The target is a Rap1a immunity protein domain-containing protein from Methylophaga thiooxydans. The site is a mostly helical surface with an adjoining loop, where leucines sit among charged and polar side chains.

Target sequence: MFKSSLVFIGVLYVSHSATLLAENKQCELIAGLTGDYYVQRLEGKTQQQLESETPSEFANLDFLRTIDLAINLAFSFSPDKTETEVEEMVFASCIKNQQ

The binder is a nanobody, starting from this sequence: QVQLVESGGGLVQPGGSLRLSCAASGFTLSDYSNYWVRQAPGKGPEWLSHMSAGTGYTKYTDSVKGRFTISRDNAKNTLYLQMNSLKPDDTAVYYCVAFDVFDISNEYWGQGTQVTVSS

Predicted starting complex, target first:
């Protein structure tokens, strides 16, 4: 009977799931940031204002690239979309691009 | 064919100046987010300056603010870094980088150009 085989399967599943969770977390971050910037756009901030407000003092390249991506995406949507619609569309696109 | 080619590096004394160029071909630089990044021996990459896609808004890391100036000539599809008041700590390989602002997986890096600041 056998739990040893299930432990091997569980380990592979957990490793595969951890990789998928890491990819999902990156795409969740990008989608959430895009949604936040999109709301600020609807409230009247310009793209240049958001770019100037980005904290850069301790930023690394990956952070700045992620912010840069999120701001540009936020200004690419028709303004009749909800924040949730924007977040869902960005997440789906991000997941698709990583395949 | 997409390419970024840096030039203008070399040996310079402390206090001197250099101007780096990055010629892009196969794509339009102003459609991408443009960065200058350097890597000193034994260190990870350090971003220096950024010019945003579209708006061209510029940012600098604190260690180069006031000494370095990023600019772009869209007609020549070329990015520049003017480096003044150079210090030995500025010794590194300098890279031009272009990031796609709609696709996190799409980026271009030049081959790098060596800058050495030494007496």

Nothing here is measured experimentally; both the structures and the binding effects are computational predictions. Residues are numbered sequentially along each chain, without antibody conventions.

In the starting model, the binder's CDR2 lies against target Q47, Q48, E51 and S52, while binder S33 and H50 hydrogen-bond to target D68. Binder Y35 and nearby framework residues cover target L61 and L64, and CDR3 runs along the target helix from R65 to L73. Each mutant is made from, and compared with, the best design so far, which I call the template.

## Mutant 1: Y35E, Y57L, S105Y

Relative to the template, Y35E, Y57L and S105Y together seem to strongly disfavor complex formation in the prediction. Binder Y35, in CDR1, normally rests on target L61 and L64, and Y57, in CDR2, on target Q48, E51 and S52. S105 in CDR3 only grazes the target. The mutant cannot be placed reliably, so its contacts are unknown. A carboxylate beside two leucines is my first suspect, although the replacements are not separated.

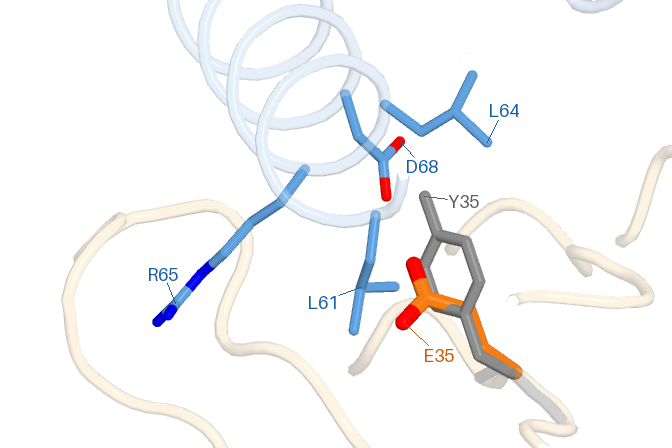
Y35E laid onto the template's pose near target L61, L64, R65 and D68, with the old side chain gray, the new one orange and target residues blue. Here and below, any dashes link polar atoms that lie close in one sampled model; only those that persist from model to model count as bonds in the text.

## Mutant 2: S33E, Y57G, D100L

The predicted affinity of the S33E, Y57G, D100L mutant drops sharply, and no dependable pose emerges. In CDR1, the serine that hydrogen-bonds to target D68 becomes an acid, which could repel that aspartate. Glycine also removes the side chain that binder Y57 lays across the target helix. D100 in CDR3 hardly reaches target L69, though it might matter to the loop's shape.

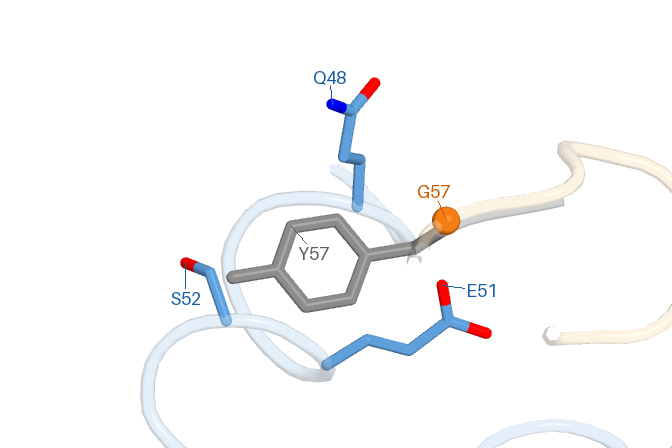
Y57G laid onto the template's pose, beside target Q48, E51 and S52.

## Mutant 3: S52G, F102L, S105D

With S52G, F102L and S105D in place, the nanobody is expected to bind far worse. Binder S52 gives up the hydroxyl that bonds to target E51, and F102 in CDR3 gives up the ring that lies on target N72 and L73. Binder position 105 gains a charge at the rim. Without a trustworthy model of the complex, I cannot apportion the loss.

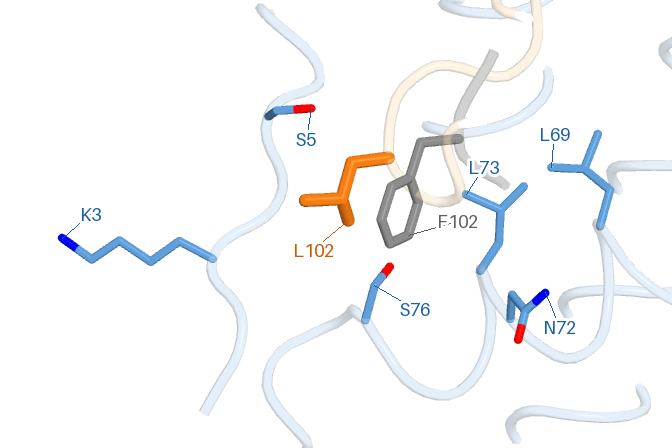
F102L with target residues including L69, N72, L73 and S76.

## Mutant 4: F99L, F102I, E107Q

With F99L, F102I and E107Q in CDR3, computed binding falls steeply. In the template, binder F99 sits against target L61 and R65, and binder E107 forms a salt bridge with that arginine. Glutamine cannot keep the charge pairing, and both phenylalanines become smaller aliphatic residues. Each is a plausible cost, but the mutant's pose is too uncertain to say which matters.

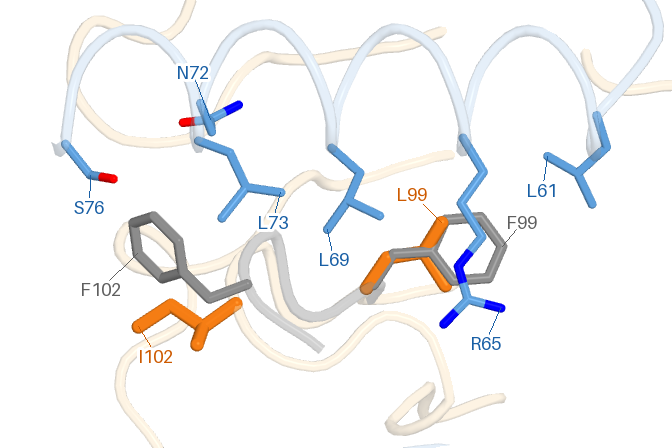
F102I and F99L superposed on the template's pose, with target L61, R65, N72 and L73.

## Mutant 5: F99E, S105W, N106F

Compared with the template, the combination of F99E, S105W and N106F is predicted to heavily disfavor the complex. There is no reliable pose to inspect. Binder N106 bonds to target R65 through its backbone, which phenylalanine could do in principle, but two adjacent bulky rings may reshape CDR3. The glutamate at binder position 99 would be near target R65, yet also near the hydrophobic L61.

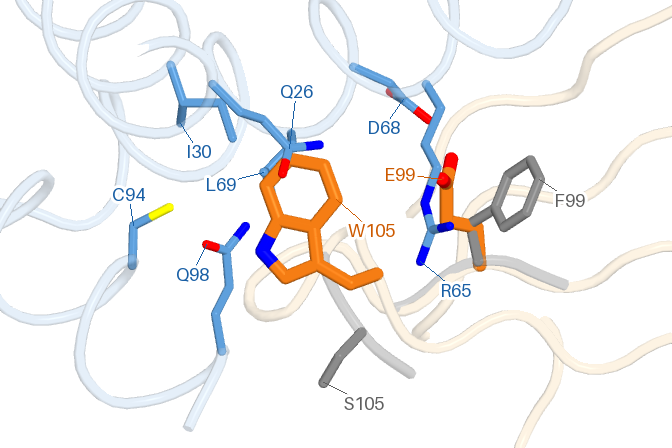
S105W and F99E laid onto the template's pose, with target Q26, I30, R65, D68 and L69.

## Mutant 6: S52Y

The S52Y mutant's modelled affinity decreases. This CDR2 serine hydrogen-bonds to target E51, whereas the tyrosine leans on target E51 and D68 without that bond. Contacts shift elsewhere too: binder F99 trades target L61 for L69, binder I104 stops packing against target R65 as Y35 starts to, and binder K59 bonds to the backbone of target S52. I infer that the ring is too large to fit without disturbing the rest of the interface.

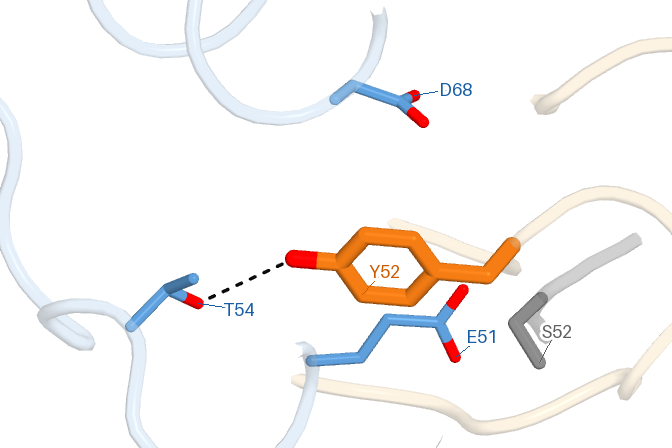
Binder S52Y beside target E51, T54 and D68.

## Mutant 7: I104L

With I104L alone, the prediction is that the nanobody binds much worse. In the template, this CDR3 isoleucine nestles against target I30, R65 and L69, and its backbone bonds to R65. Leucine has the same size and merely branches one carbon further out, yet the complex is no longer well defined. The contacts do not explain so large an effect.

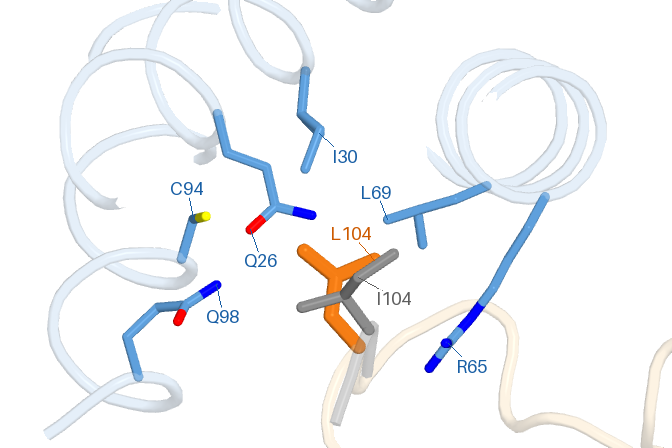
I104L among target residues including Q26, I30, R65 and L69.

## Mutant 8: Y57V, I104L

With Y57V and I104L in place, predicted binding falls. The pose is again uncertain, so I cannot tell whether valine keeps the tyrosine's contacts with target Q48, E51 and S52. The loss is smaller than with I104L alone, which hints that the CDR2 valine offsets part of it.

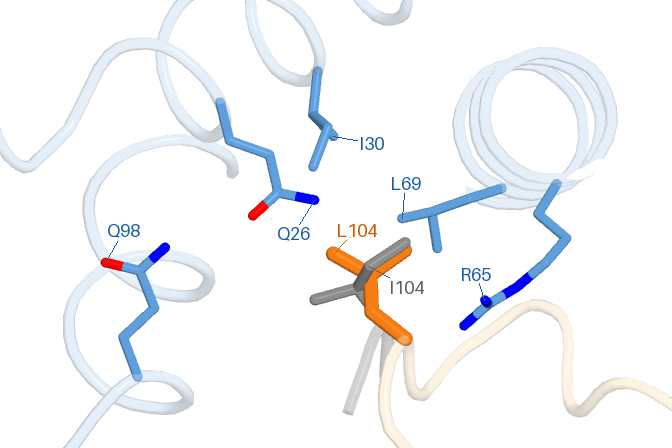
I104L in the double mutant, with target Q26, I30, R65 and L69.

## Mutant 9: F99G, V101P, I104L

Relative to the template, F99G, V101P and I104L together seem to strongly favor the modelled complex, and this mutant becomes the template. Binder G99 only brushes target R65, P101 keeps the valine's contact with target N72, and L104 holds target R65 and L69 but leaves I30. The backbones of binder D100 and D103 now join that of residue 104 in bonding to target R65, and binder Y35 packs against it too. Binder H50 loses its bond to target D68.

My reading is that removing the ring makes room, and proline restrains CDR3, so that the backbone can wrap the arginine, whose guanidinium group is a good partner for carbonyls. No single replacement can take the credit. The leucine that is costly alone is accommodated in this company.

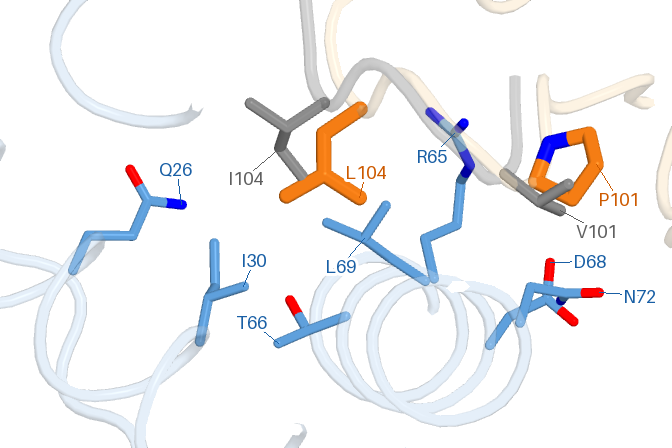
I104L and V101P with target I30, R65, D68, L69 and N72.

## Mutant 10: K59L, E107W

The computed affinity of the K59L, E107W mutant decreases greatly from that of the new template. Binder K59, in CDR2, bonds to the backbone of target E51, and binder E107 pairs with target R65. Neither new side chain can reproduce its predecessor's interaction. That is a likely cause, though no convincing pose is available to check it.

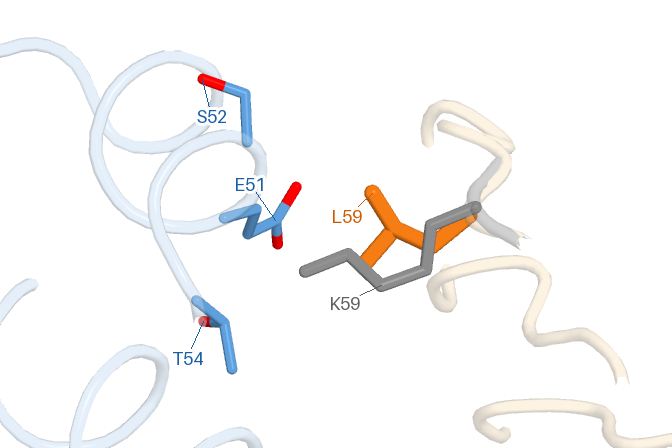
K59L superposed on the template's pose, near target E51, S52 and T54.

## Mutant 11: Y57I, G99W, D103Q

Carrying Y57I, G99W and D103Q, the nanobody is predicted to bind far worse. Binder I57 keeps target Q48 and E51 but loses S52. Binder W99 presses on target R65, while Y35 and the backbones of binder residues 100 and 103 let go of it. Q103 merely skims target L69, and binder L104 reaches target I30. Bulk at position 99 may be displacing the loop from the arginine, although D103Q could contribute.

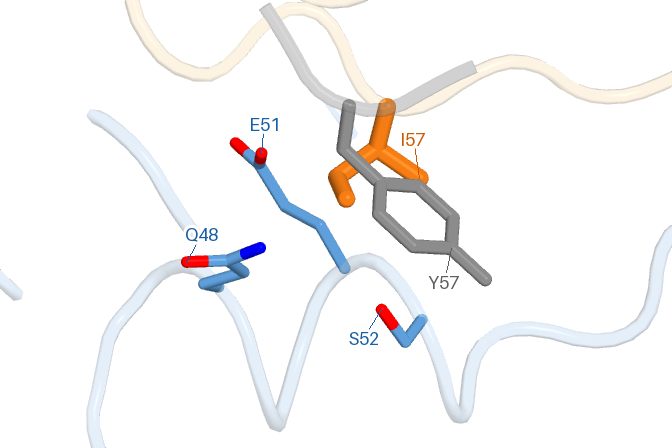
Y57I against target Q48, E51 and S52.

## Mutant 12: S33N

With S33N in place, modelled binding falls. The CDR1 serine hydrogen-bonds to target D68, whereas asparagine only packs against it. Binder Y35 and H50 pick up bonds to D68, but binder W47 loses its bond to the backbone of target A59, and binder T55 comes off target Q48. The longer side chain may shift how the nanobody sits, at a cost the new bonds do not repay.

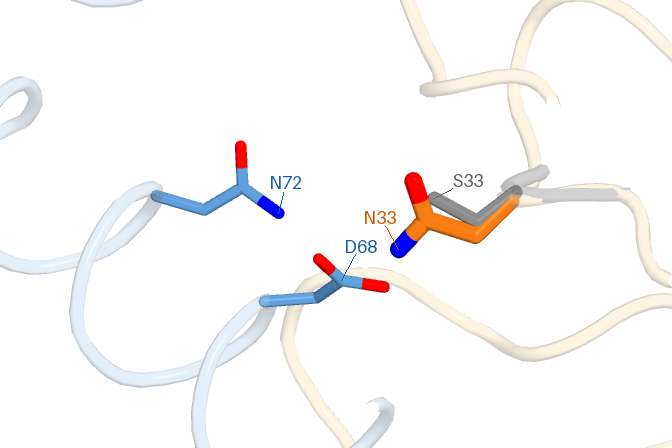
S33N next to target D68 and N72.

## Mutant 13: G54D, K59R, P101G

Against the template, G54D, K59R and P101G are computed to strongly disfavor complex formation. The mutant has no well-determined pose. Binder G54 lies just within reach of target E51, so aspartate could bring like charges together. Arginine may not reproduce the lysine's bond to the E51 backbone, and exchanging proline for glycine probably loosens CDR3 where it meets target N72.

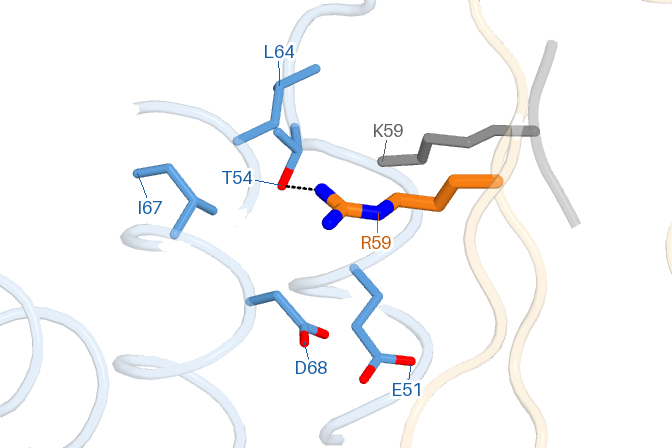
K59R with target E51, T54, L64, I67 and D68.

## Mutant 14: Y57V

The Y57V mutant's predicted affinity increases, and it becomes the template. Valine covers target Q48, E51 and S52, just as tyrosine does. Binder K59 gains contact with target T54, while binder S52 loses its bond to target E51. The ring appears dispensable, and a compact side chain may sit better on this helix, although the contacts offer no clear reason for the gain. The result agrees with the hint from mutant 8.

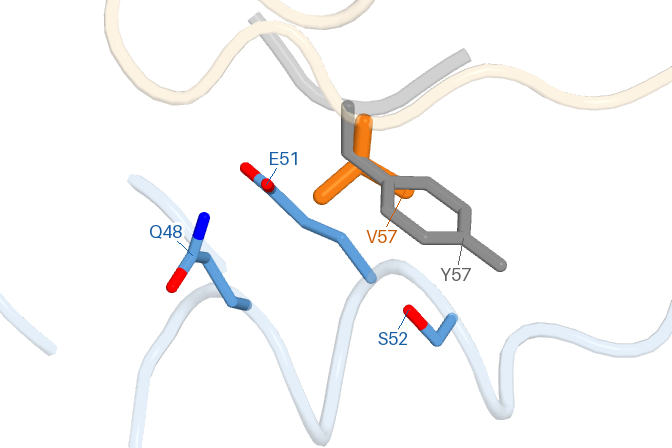
Y57V against target Q48, E51 and S52.

## Mutant 15: S33H, S52Y, G99D

With S33H, S52Y and G99D in place, the nanobody is expected to bind much worse. The new contacts look attractive: binder H33 bonds to target N72, Y52 bonds to target D68, and D99 forms a salt bridge with target R65. However, binder Y35 leaves target L61, and binder W47 gains L61 while losing its hold on target A59. Three larger side chains may be levering the nanobody out of its seat.

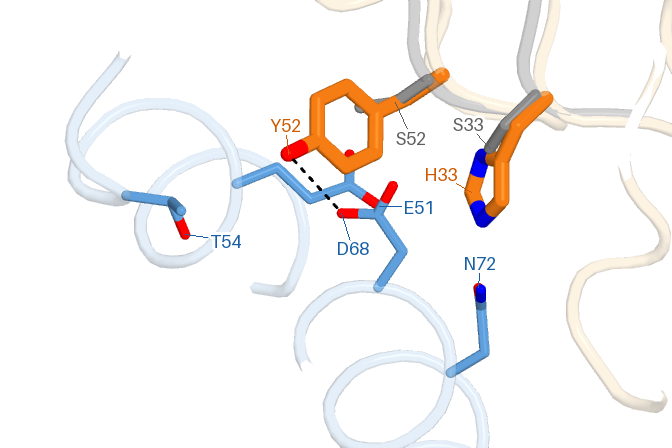
Binder S52Y and S33H with target E51, T54, D68 and N72.

## Mutant 16: S52T, K59A

With S52T and K59A in CDR2, computed binding rises, and both replacements pass into the template. Binder S52 scarcely reaches target E51, whereas threonine both bonds to it and packs against it, presumably helped by the added methyl. Binder A59 makes no lasting contact, giving up the lysine's hold on target E51 and T54. Elsewhere, binder H50 meets target L64 and the binder N106 backbone bonds to target R65, while binder W47 loses its bond to target A59. Either replacement could account for the gain.

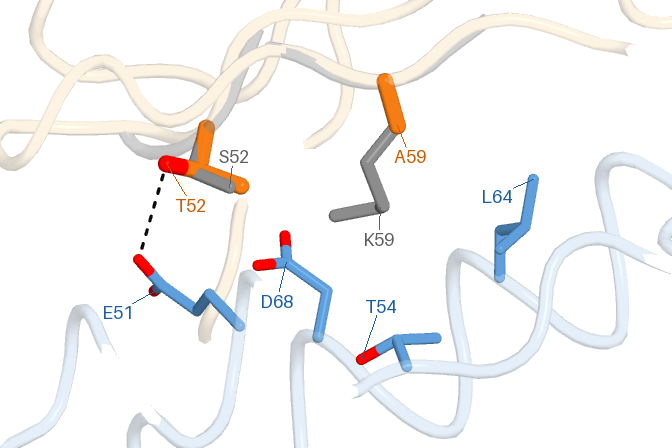
Binder K59A and S52T with target E51, T54, L64 and D68.

## Mutant 17: F102Y

Relative to the template, F102Y seems to leave predicted complex formation essentially unaffected. Either ring lies on target N72 and L73, and the added hydroxyl finds no bonding partner on the target. The template keeps phenylalanine.

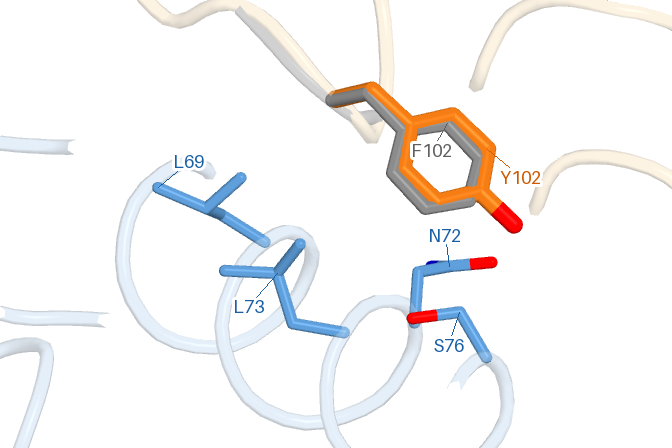
F102Y beside target L69, N72, L73 and S76.

## Mutant 18: F102T, D103E, L104W

The modelled affinity of the F102T, D103E, L104W mutant decreases sharply. Binder T102 loses the ring's packing on target N72 and L73, and E103 no longer makes the backbone bond to target R65. Binder W104 keeps its own backbone bond and spreads over target D62, R65, T66 and L69. That wider contact either fails to repay the losses or helps cause them.

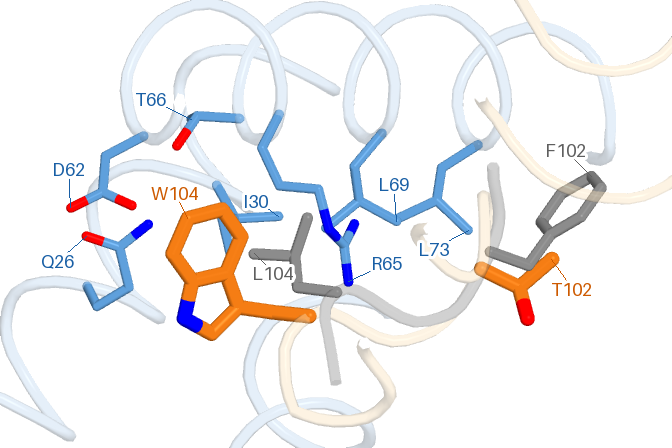
L104W and F102T with target residues including D62, R65, T66, L69 and L73.

## The resulting design

The best design is mutant 16, which is predicted to bind far better than the start. It carries S52T, Y57V, K59A, F99G, V101P and I104L, and its interface is modelled with confidence.

Final sequence: QVQLVESGGGLVQPGGSLRLSCAASGFTLSDYSNYWVRQAPGKGPEWLSHMTAGTGVTAYTDSVKGRFTISRDNAKNTLYLQMNSLKPDDTAVYYCVAGDPFDLSNEYWGQGTQVTVSS

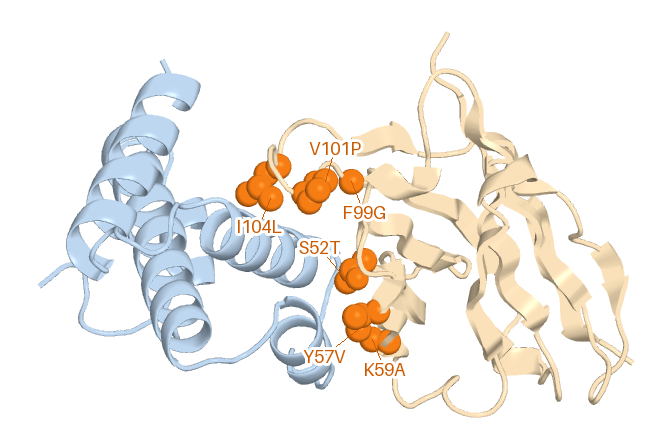
The whole final complex, with the target pale blue, the binder pale orange and the side chains that differ from the start as orange spheres.

The predictions favor a CDR3 that surrounds target R65 with backbone hydrogen bonds, from binder D100, D103, L104 and N106, backed by the E107 salt bridge. G99, P101 and L104 are best treated as a set. Binder position 102 suits an aromatic ring, phenylalanine or tyrosine, over target N72 and L73.

Facing the target's acids, they favor small hydroxyl side chains: binder S33 at D68, and binder T52 and T55 at E51. A compact valine suits binder position 57, and alanine suffices at 59 alongside T52. The binder's Y35, W47, H50 and W109 supply rings to cover the patch formed by target L61 and L64.

The predictions argue against tyrosine at binder position 52 and against enlarging S33. On the weaker evidence of combined replacements, they also discourage refilling position 99, removing the charge at 107 or the ring at 102, and placing acids beside the target's acids or its leucine patch. Added contacts are worth pursuing only if the rest of the interface stays well seated.